Editing a minibinder against a bacterial deaminase

The starting design was a helical minibinder of 65 residues that rested its second and fourth helices against a bacterial 2-iminobutanoate/2-iminopropanoate deaminase. All structures and binding outcomes described here were computed by a predictive model, and none was measured.

Target sequence: MVRKVYNAEGVAASGPYSHAVDAGEFVYFSGQTAMNTIDGPDLTGNIAAQTEQCFNNLFKVMAEADVTSEDVVKVNVYLTTMKNFDAMNEVYKTLFQAPYPARTCVAVLELPLGAEVEIEIVAKK

Starting design: SDLERFRRAMAEGDPLRAIRFFMKLAKRGEISSEEAQALIDALRAQGQYMDAAIALYLKEDYERR

The two are predicted to dock like this:
């Protein structure tokens, strides 16, 4: 009936969304940018560091939702140019082991707050 | 109990299983900082850096209480 939601400290939630929503067998996560980090450094132009910070924000929400890396079934990666793919992927490949979650990676026109990387996940409980 | 299951998983060298019980224990404040650090170290030793970071976040959270 009422949405079961999760929110993490250190990650901004200044709009009409939750960091994650429990949908029964699946948990859906809001996308994270490095700019969602409270008191974080300006990482403009540093794709690897932005990617790391996206995942740092996500694992805080994962902790709140009782989700581990093995539970992740889908990752969506949003970039502002595919020229940033290799820098993102070098970080990404250190955080997952085979068998990997499904992944979509696309370039979009713009991301919130001037971000150059946004990452969202879906987990299965 | 969750603590018995956590300790068994750690004894068997299975920190990926241990973290599932750890997350429940940490949220209830029912695990020592020493055992939390042992889990973090074991996860890092296996290259499980995301799960180690999850465990560290929870350890720091309950230590603030």

On the binder's fourth helix, Met50, Ala53, Ile54, Tyr57 and Leu58 covered a largely nonpolar patch around target Phe59, Met62 and Ala63. The second helix lay along an acidic stretch, where binder Lys27 paired with target Asp66 and binder Arg20 with target Glu70 and Asp71. Each trial applied edits to the current lead, meaning the best binder so far, and was judged against it.

Trial 1 combined p.Lys27Met, p.Asp51Gln and p.Asp61Glu. Besides its salt bridge, Lys27 had hydrogen-bonded to the target backbone at Ala63 and Glu64. Asp51 had bonded to target Ser69, and Asp61 had sat near the like charge of target Glu9. The variant came out far behind in the prediction. It had no reliable placement, possibly because polar anchors were disturbed while the charge clash remained.

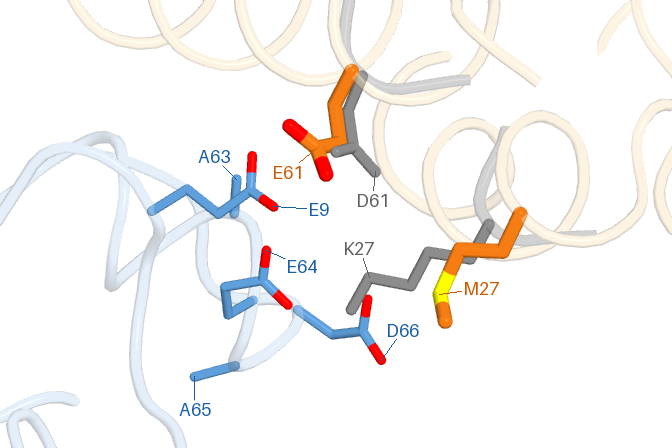
Edits p.Lys27Met and p.Asp61Glu are overlaid on the earlier pose near target Glu9, Glu64 and Asp66, with old side chains gray, new ones orange and target residues blue. These views use one predicted model apiece and draw its polar contacts as dashes; some don't hold up in repeat predictions, and the text doesn't count them.

Trial 2 made p.Ile19Val, p.Lys27Tyr and p.Leu58Ala, at positions that had met target Thr68, Asp66 and Ala63, respectively. The set was computed to be strongly unfavorable. No dependable pose emerged. Tyrosine could not supply lysine's charge, and the smaller side chains may have loosened the packing.

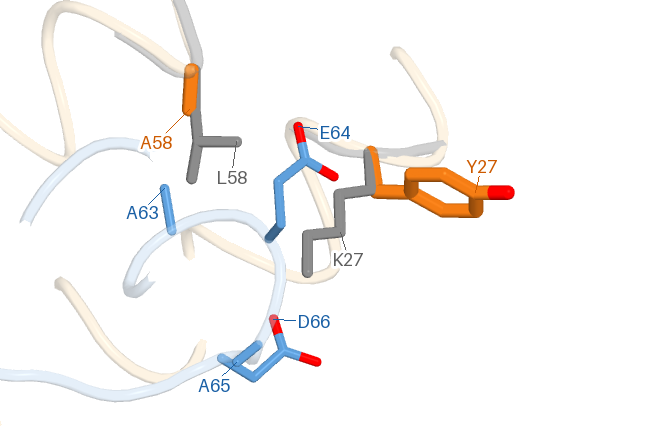
Edits p.Lys27Tyr and p.Leu58Ala are laid onto the earlier pose beside target Ala63 and Asp66.

In trial 3, p.Ile19Lys, p.Ala53Ile and p.Leu58Met replaced residues resting on target Thr68, Phe59 and Ala63. The prediction put this variant far behind. Its position on the target was uncertain, so contacts could not explain the loss.

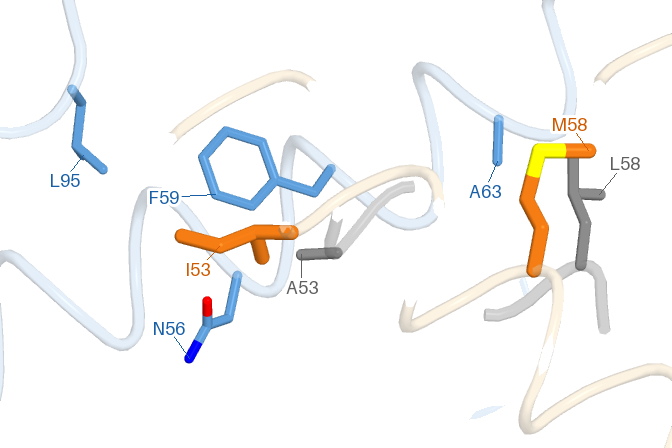
Edits p.Ala53Ile and p.Leu58Met appear with target Phe59, Ala63 and Leu95.

Trial 4 introduced p.Ala53Leu, p.Ile54Tyr and p.Tyr57Ala. Ala53 had touched target Phe59, Ile54 had nestled among target Phe59, Met62 and Ala63, and Tyr57 had lain across target Lys60, Ala63 and Glu64. These edits were computed to be highly unfavorable, and the binder found no convincing position. A ring at 54 may have crowded the center while alanine at 57 left a gap.

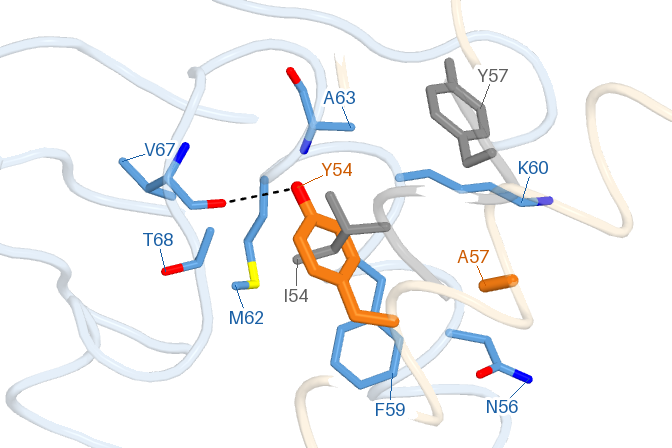
Edits p.Ile54Tyr and p.Tyr57Ala are shown with target Phe59, Lys60, Met62 and Ala63.

Trial 5 paired p.Ile19Val with p.Asp61Gln, changing the residues next to target Thr68 and Glu9. It came out about level in the prediction and was not kept. Val19 only grazed target Thr68, while Gln61 settled against target Glu9 and binder Tyr62 gained a hydrogen bond to target Glu64. Relief of the charge clash may have offset the thinner packing.

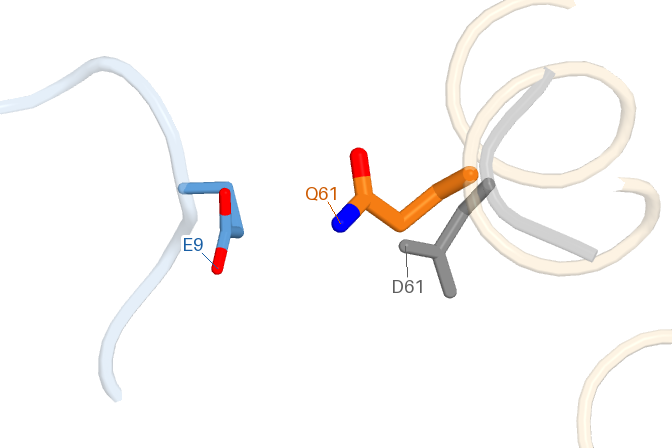
Edit p.Asp61Gln is shown beside target Glu9.

Trial 6 made p.Arg20Lys, p.Ala53Gln and p.Ile54Leu. Arg20 had engaged target Thr68, Glu70 and Asp71, and the other two had shared target Phe59. The computed effect was very unfavorable. Gln53 reached target Leu95, but Lys20 lacked the salt bridge to target Glu70, and Leu54 lost target Met62 and Ala63. Even conservative swaps alter reach and branching, which probably mattered here.

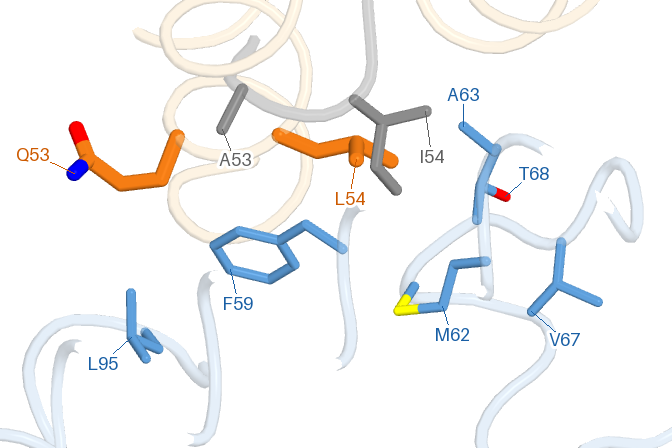
Edits p.Ile54Leu and p.Ala53Gln appear with target Phe59, Met62, Ala63 and Leu95.

Trial 7 brought together p.Arg20Gln, p.Gly47Asp and p.Ile54Glu. Arg20 had paired with target acids, Gly47 had brushed target Gln97 from a loop, and Ile54 had covered the nonpolar patch. The design fell far behind in the prediction, with no trustworthy pose. Burying a carboxylate and adding negative charge opposite an acidic surface were both plausible costs.

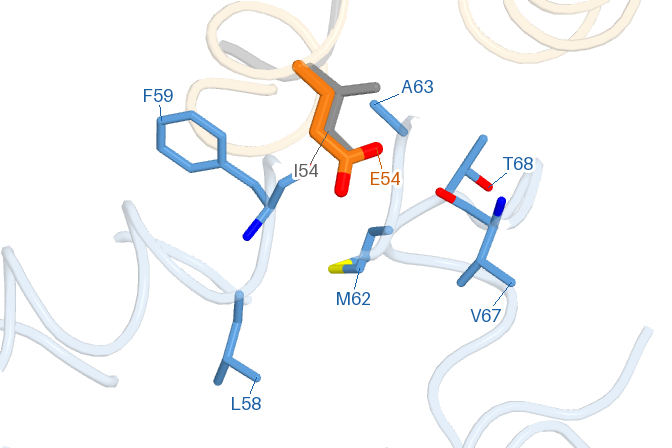
Edit p.Ile54Glu is overlaid on the earlier pose among target Phe59, Met62 and Ala63.

Trial 8 tested p.Gln46Leu, p.Ile54Val and p.Leu58Val. Gln46 had skimmed target Gln97, while Ile54 and Leu58 had met at target Ala63. The combination was computed to be markedly unfavorable. Leu46 made no lasting contact and both valines kept their partners, but binder Lys27 lost its bond to the backbone of target Ala63. Shorter side chains may have shifted how the binder sat.

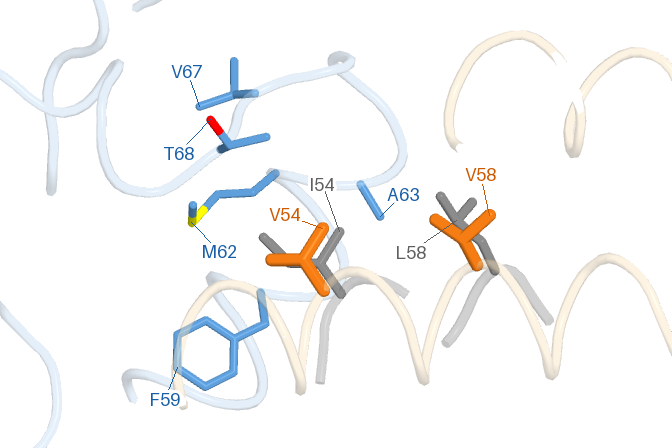
Edits p.Ile54Val and p.Leu58Val are drawn with target Phe59, Met62 and Ala63.

Trial 9 consisted of p.Met23Tyr, p.Met50Leu and p.Asp61Lys. Met23 had lain on target Asp66 and Thr68, Met50 had reached into a pocket including target Phe55, Leu95 and Phe96, and Asp61 had faced target Glu9. In the prediction, it finished far behind. Tyr23 bonded to the target backbone and Lys61 paired with target Glu64, but Leu50 lost target Phe55 and Leu95. A poorly fitting leucine or the bulkier tyrosine may have outweighed the new bonds.

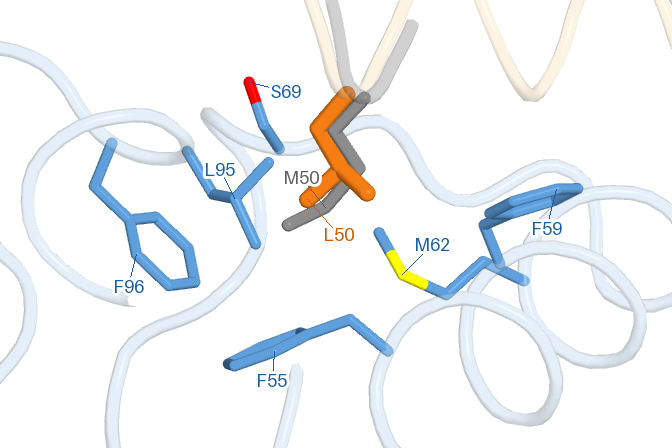
Edit p.Met50Leu is shown among target Phe55, Phe59, Leu95 and Phe96.

Trial 10 joined p.Lys27Gln, p.Met50Leu and p.Ile54Val, altering the partner of target Asp66 and two residues against target Phe59 and Met62. This was computed to be deeply unfavorable. The binder could not be placed with confidence, perhaps because it lost a salt bridge while its nonpolar center changed shape.

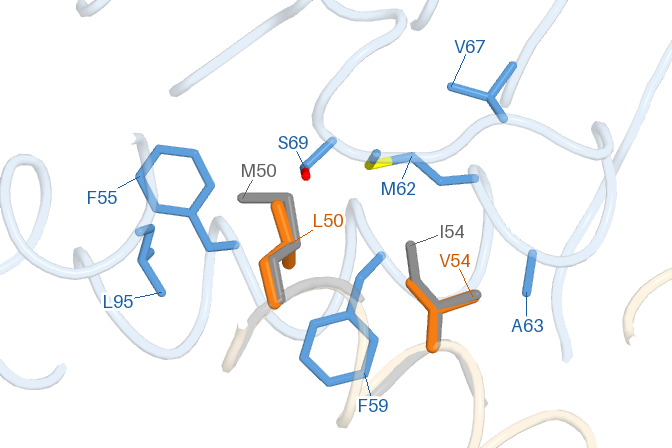
Edits p.Met50Leu and p.Ile54Val are laid onto the earlier pose near target Phe55, Phe59 and Met62.

Trial 11 made p.Ala53Leu and p.Tyr57Gln. Ala53 had touched target Phe59, and Tyr57 had both covered the target helix and hydrogen-bonded to its Glu64. The pair came out far behind in the prediction. Both new residues touched target Phe59, and Gln57 bonded to target Asn56, but the tyrosine's contacts were gone. Losing that broad ring was a likely cause, although leucine may have contributed.

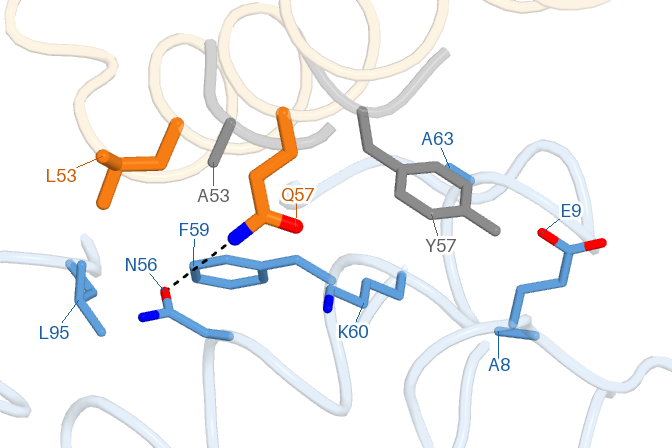
Edits p.Tyr57Gln and p.Ala53Leu appear with target Asn56, Phe59, Lys60 and Ala63.

In trial 12, p.Leu16Val changed a residue at the fringe of target Glu70, and p.Ile54Leu changed the one spanning target Phe59, Met62 and Ala63. The computed result was strongly unfavorable. Val16 stayed peripheral, Leu54 kept only target Phe59, and binder Met23 and Lys27 lost contacts as in trial 6. The repeated pattern suggested that isoleucine's shape helped seat both helices.

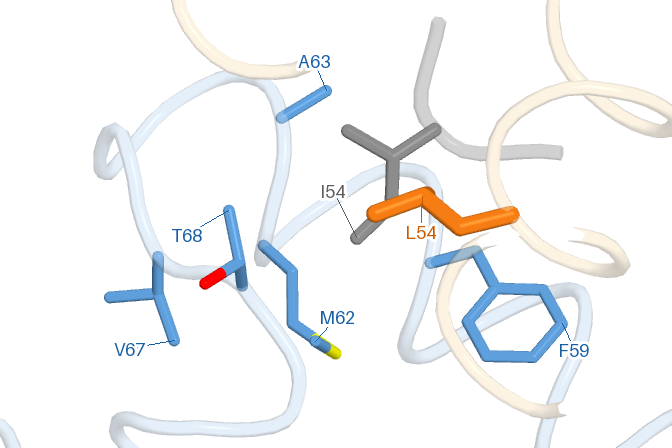
Edit p.Ile54Leu is drawn against target Phe59, Met62 and Ala63.

Trial 13 applied p.Gln48Lys, p.Tyr57Glu and p.Leu58Phe. Gln48 had hydrogen-bonded to target Gln97 and Tyr57 to target Glu64, while Leu58 had touched target Ala63. The prediction left this variant far behind, without a credible pose. Glutamate at 57 may have been repelled by target Glu64, besides lacking the ring's surface.

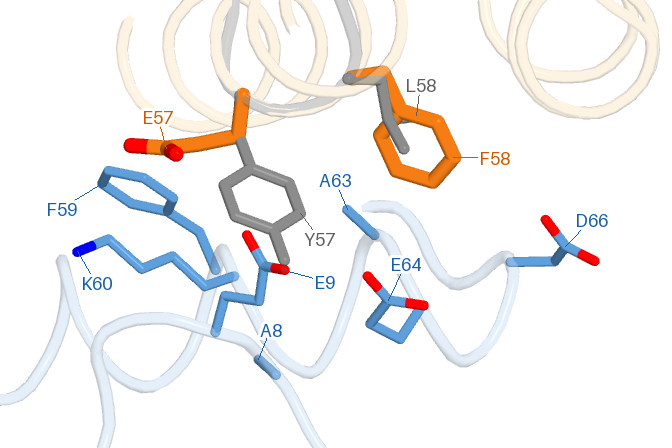
Edits p.Tyr57Glu and p.Leu58Phe are overlaid on the earlier pose near target Lys60, Ala63 and Glu64.

Trial 14 paired p.Arg20Tyr with p.Met50Leu, replacing the partner of target Glu70 and Asp71 and the occupant of the pocket. It was computed to be unfavorable, though less severely than the earlier losses. Tyr20 hydrogen-bonded to target Thr68 and Asp71 but could form no salt bridges, and Leu50 no longer reached target Phe55. Either change could have been responsible.

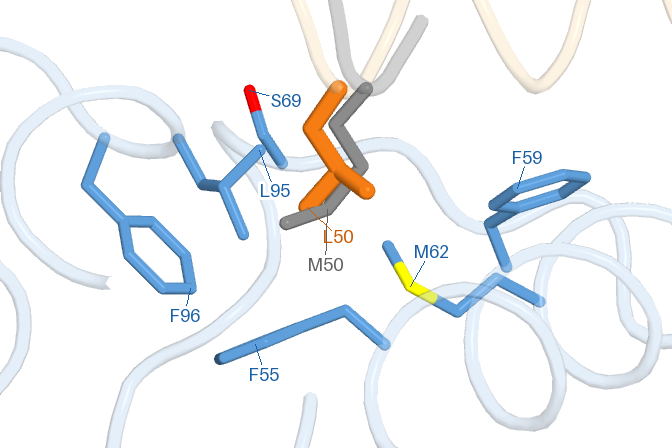
Edit p.Met50Leu appears with target Phe55, Met62, Leu95 and Phe96.

Trial 15 combined p.Lys27Tyr, p.Met50Asn and p.Asp51Trp. The old residues had engaged target Asp66, the pocket and target Ser69, respectively. The variant landed far behind in the prediction, and its binding mode was unresolved. Tryptophan probably could not reproduce aspartate's compact hydrogen bonding, and the charge at 27 was gone too.

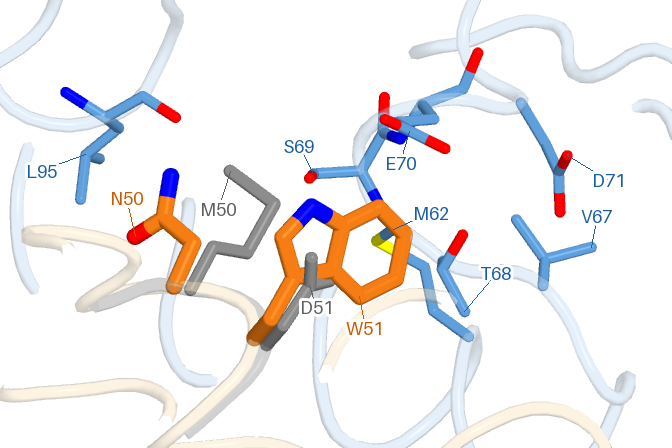
Edits p.Met50Asn and p.Asp51Trp are laid onto the earlier pose beside target Met62, Thr68 and Ser69.

Trial 16 made p.Leu16Phe and p.Leu58Val, where the leucines had grazed target Glu70 and rested on target Ala63. Together they were computed to be very unfavorable. Phe16 lay against target Glu70, but Val58 hardly reached target Ala63, and binder Met23 moved from target Thr68 to Ala63. The same shift had appeared in trial 8, suggesting that valine at 58 left a gap.

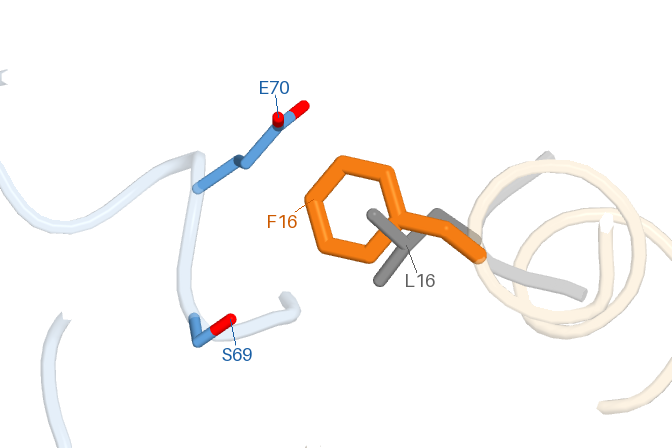
Edit p.Leu16Phe is shown with target Ser69 and Glu70.

Trial 17 introduced p.Ala53Arg and p.Asp61Lys. Ala53 had touched target Phe59, and Asp61 had sat near target Glu9. The variant came out ahead in the prediction and became the current lead, carrying both edits forward. Arg53 stayed on target Phe59 and hydrogen-bonded to target Asn56, while Lys61 formed salt bridges with target Glu9 and Glu64. Turning repulsion into attraction probably helped, but neither edit was tested alone, and Lys61 had not rescued trial 9.

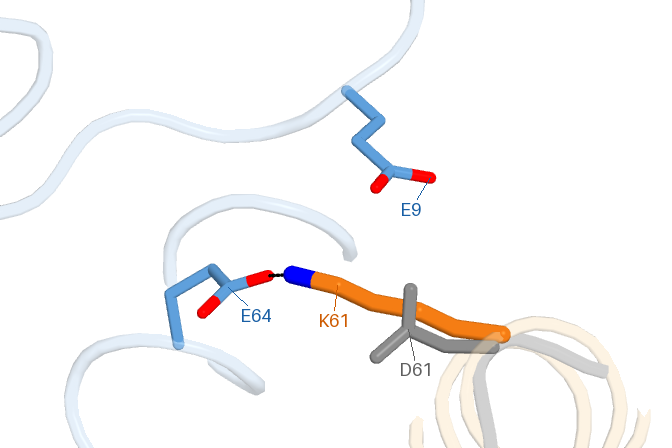
Edit p.Asp61Lys is drawn with target Glu9 and Glu64.

Trial 18 added p.Leu16Arg, p.Gln48Tyr and p.Met50Ala to the current lead. Leu16 had brushed target Glu70, Gln48 had bonded to target Gln97, and Met50 had occupied the pocket. The set was computed to be favorable, and all three edits were kept. Arg16 formed a salt bridge with target Glu70 and a hydrogen bond with target Ser69, and Tyr48 lay against target Gln97. Ala50 touched only target Phe59, while binder Ile54 gained contact with target Thr68. The new rim contacts may have outweighed the lost pocket packing, or alanine may have let the helix settle closer.

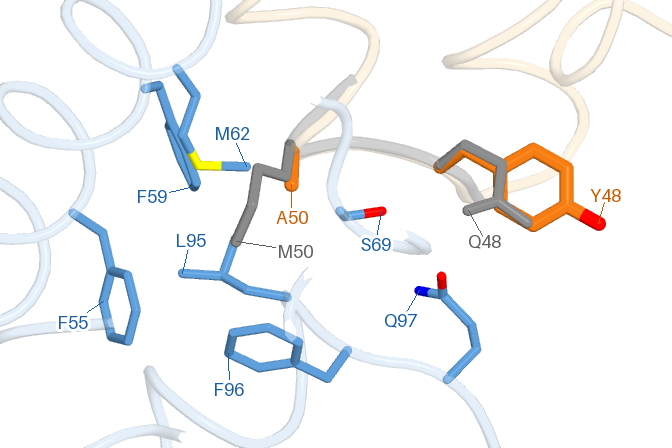
Edits p.Met50Ala and p.Gln48Tyr appear with target Phe55, Phe59, Leu95 and Gln97.

The design from trial 18 was the best overall. With p.Leu16Arg, p.Gln48Tyr, p.Met50Ala, p.Ala53Arg and p.Asp61Lys, it came out far ahead of the starting design in the prediction, and its interface was modelled with confidence.

Final design: SDLERFRRAMAEGDPRRAIRFFMKLAKRGEISSEEAQALIDALRAQGYYADARIALYLKEKYERR

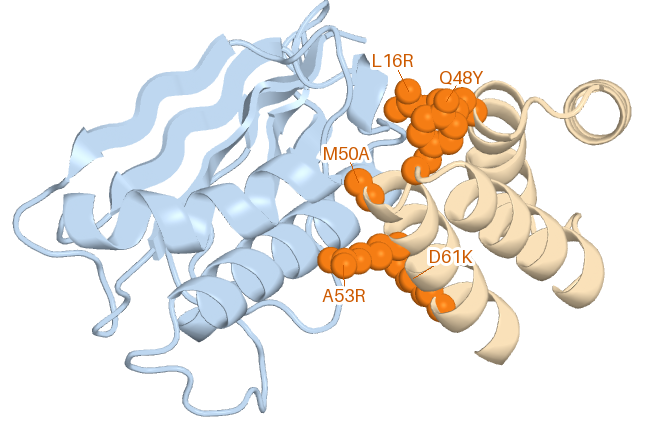
The whole final complex is shown with the target pale blue, the binder pale orange and the side chains that differ from the start as orange spheres.

Against this target, the predictions favored a closely fitted nonpolar center: binder Ile54 on target Phe59, Met62 and Ala63, with the ring of binder Tyr57 and the full length of Leu58 beside it. They also favored keeping the binder's polar anchors, Lys27 at target Asp66, Asp51 at target Ser69, and Arg20 at target Glu70 and Asp71, with binder Ile19 and Met23 covering target Thr68.

Around that center, the predictions favored long, positive binder side chains: Arg16 toward target Glu70, Arg53 toward target Asn56, and Lys61, which in the final design touched target Glu9 and kept its salt bridge to target Glu64. Filling the pocket was not essential, since alanine at binder position 50 was accepted alongside Arg16 and Tyr48, although every variant with leucine there fell behind. The binder changes to avoid were reshaping position 54, removing the ring at 57, replacing Leu58 or Asp51, and giving up the positive charge at 20 or 27. Because edits always came in groups, each of these preferences remained an inference from combinations.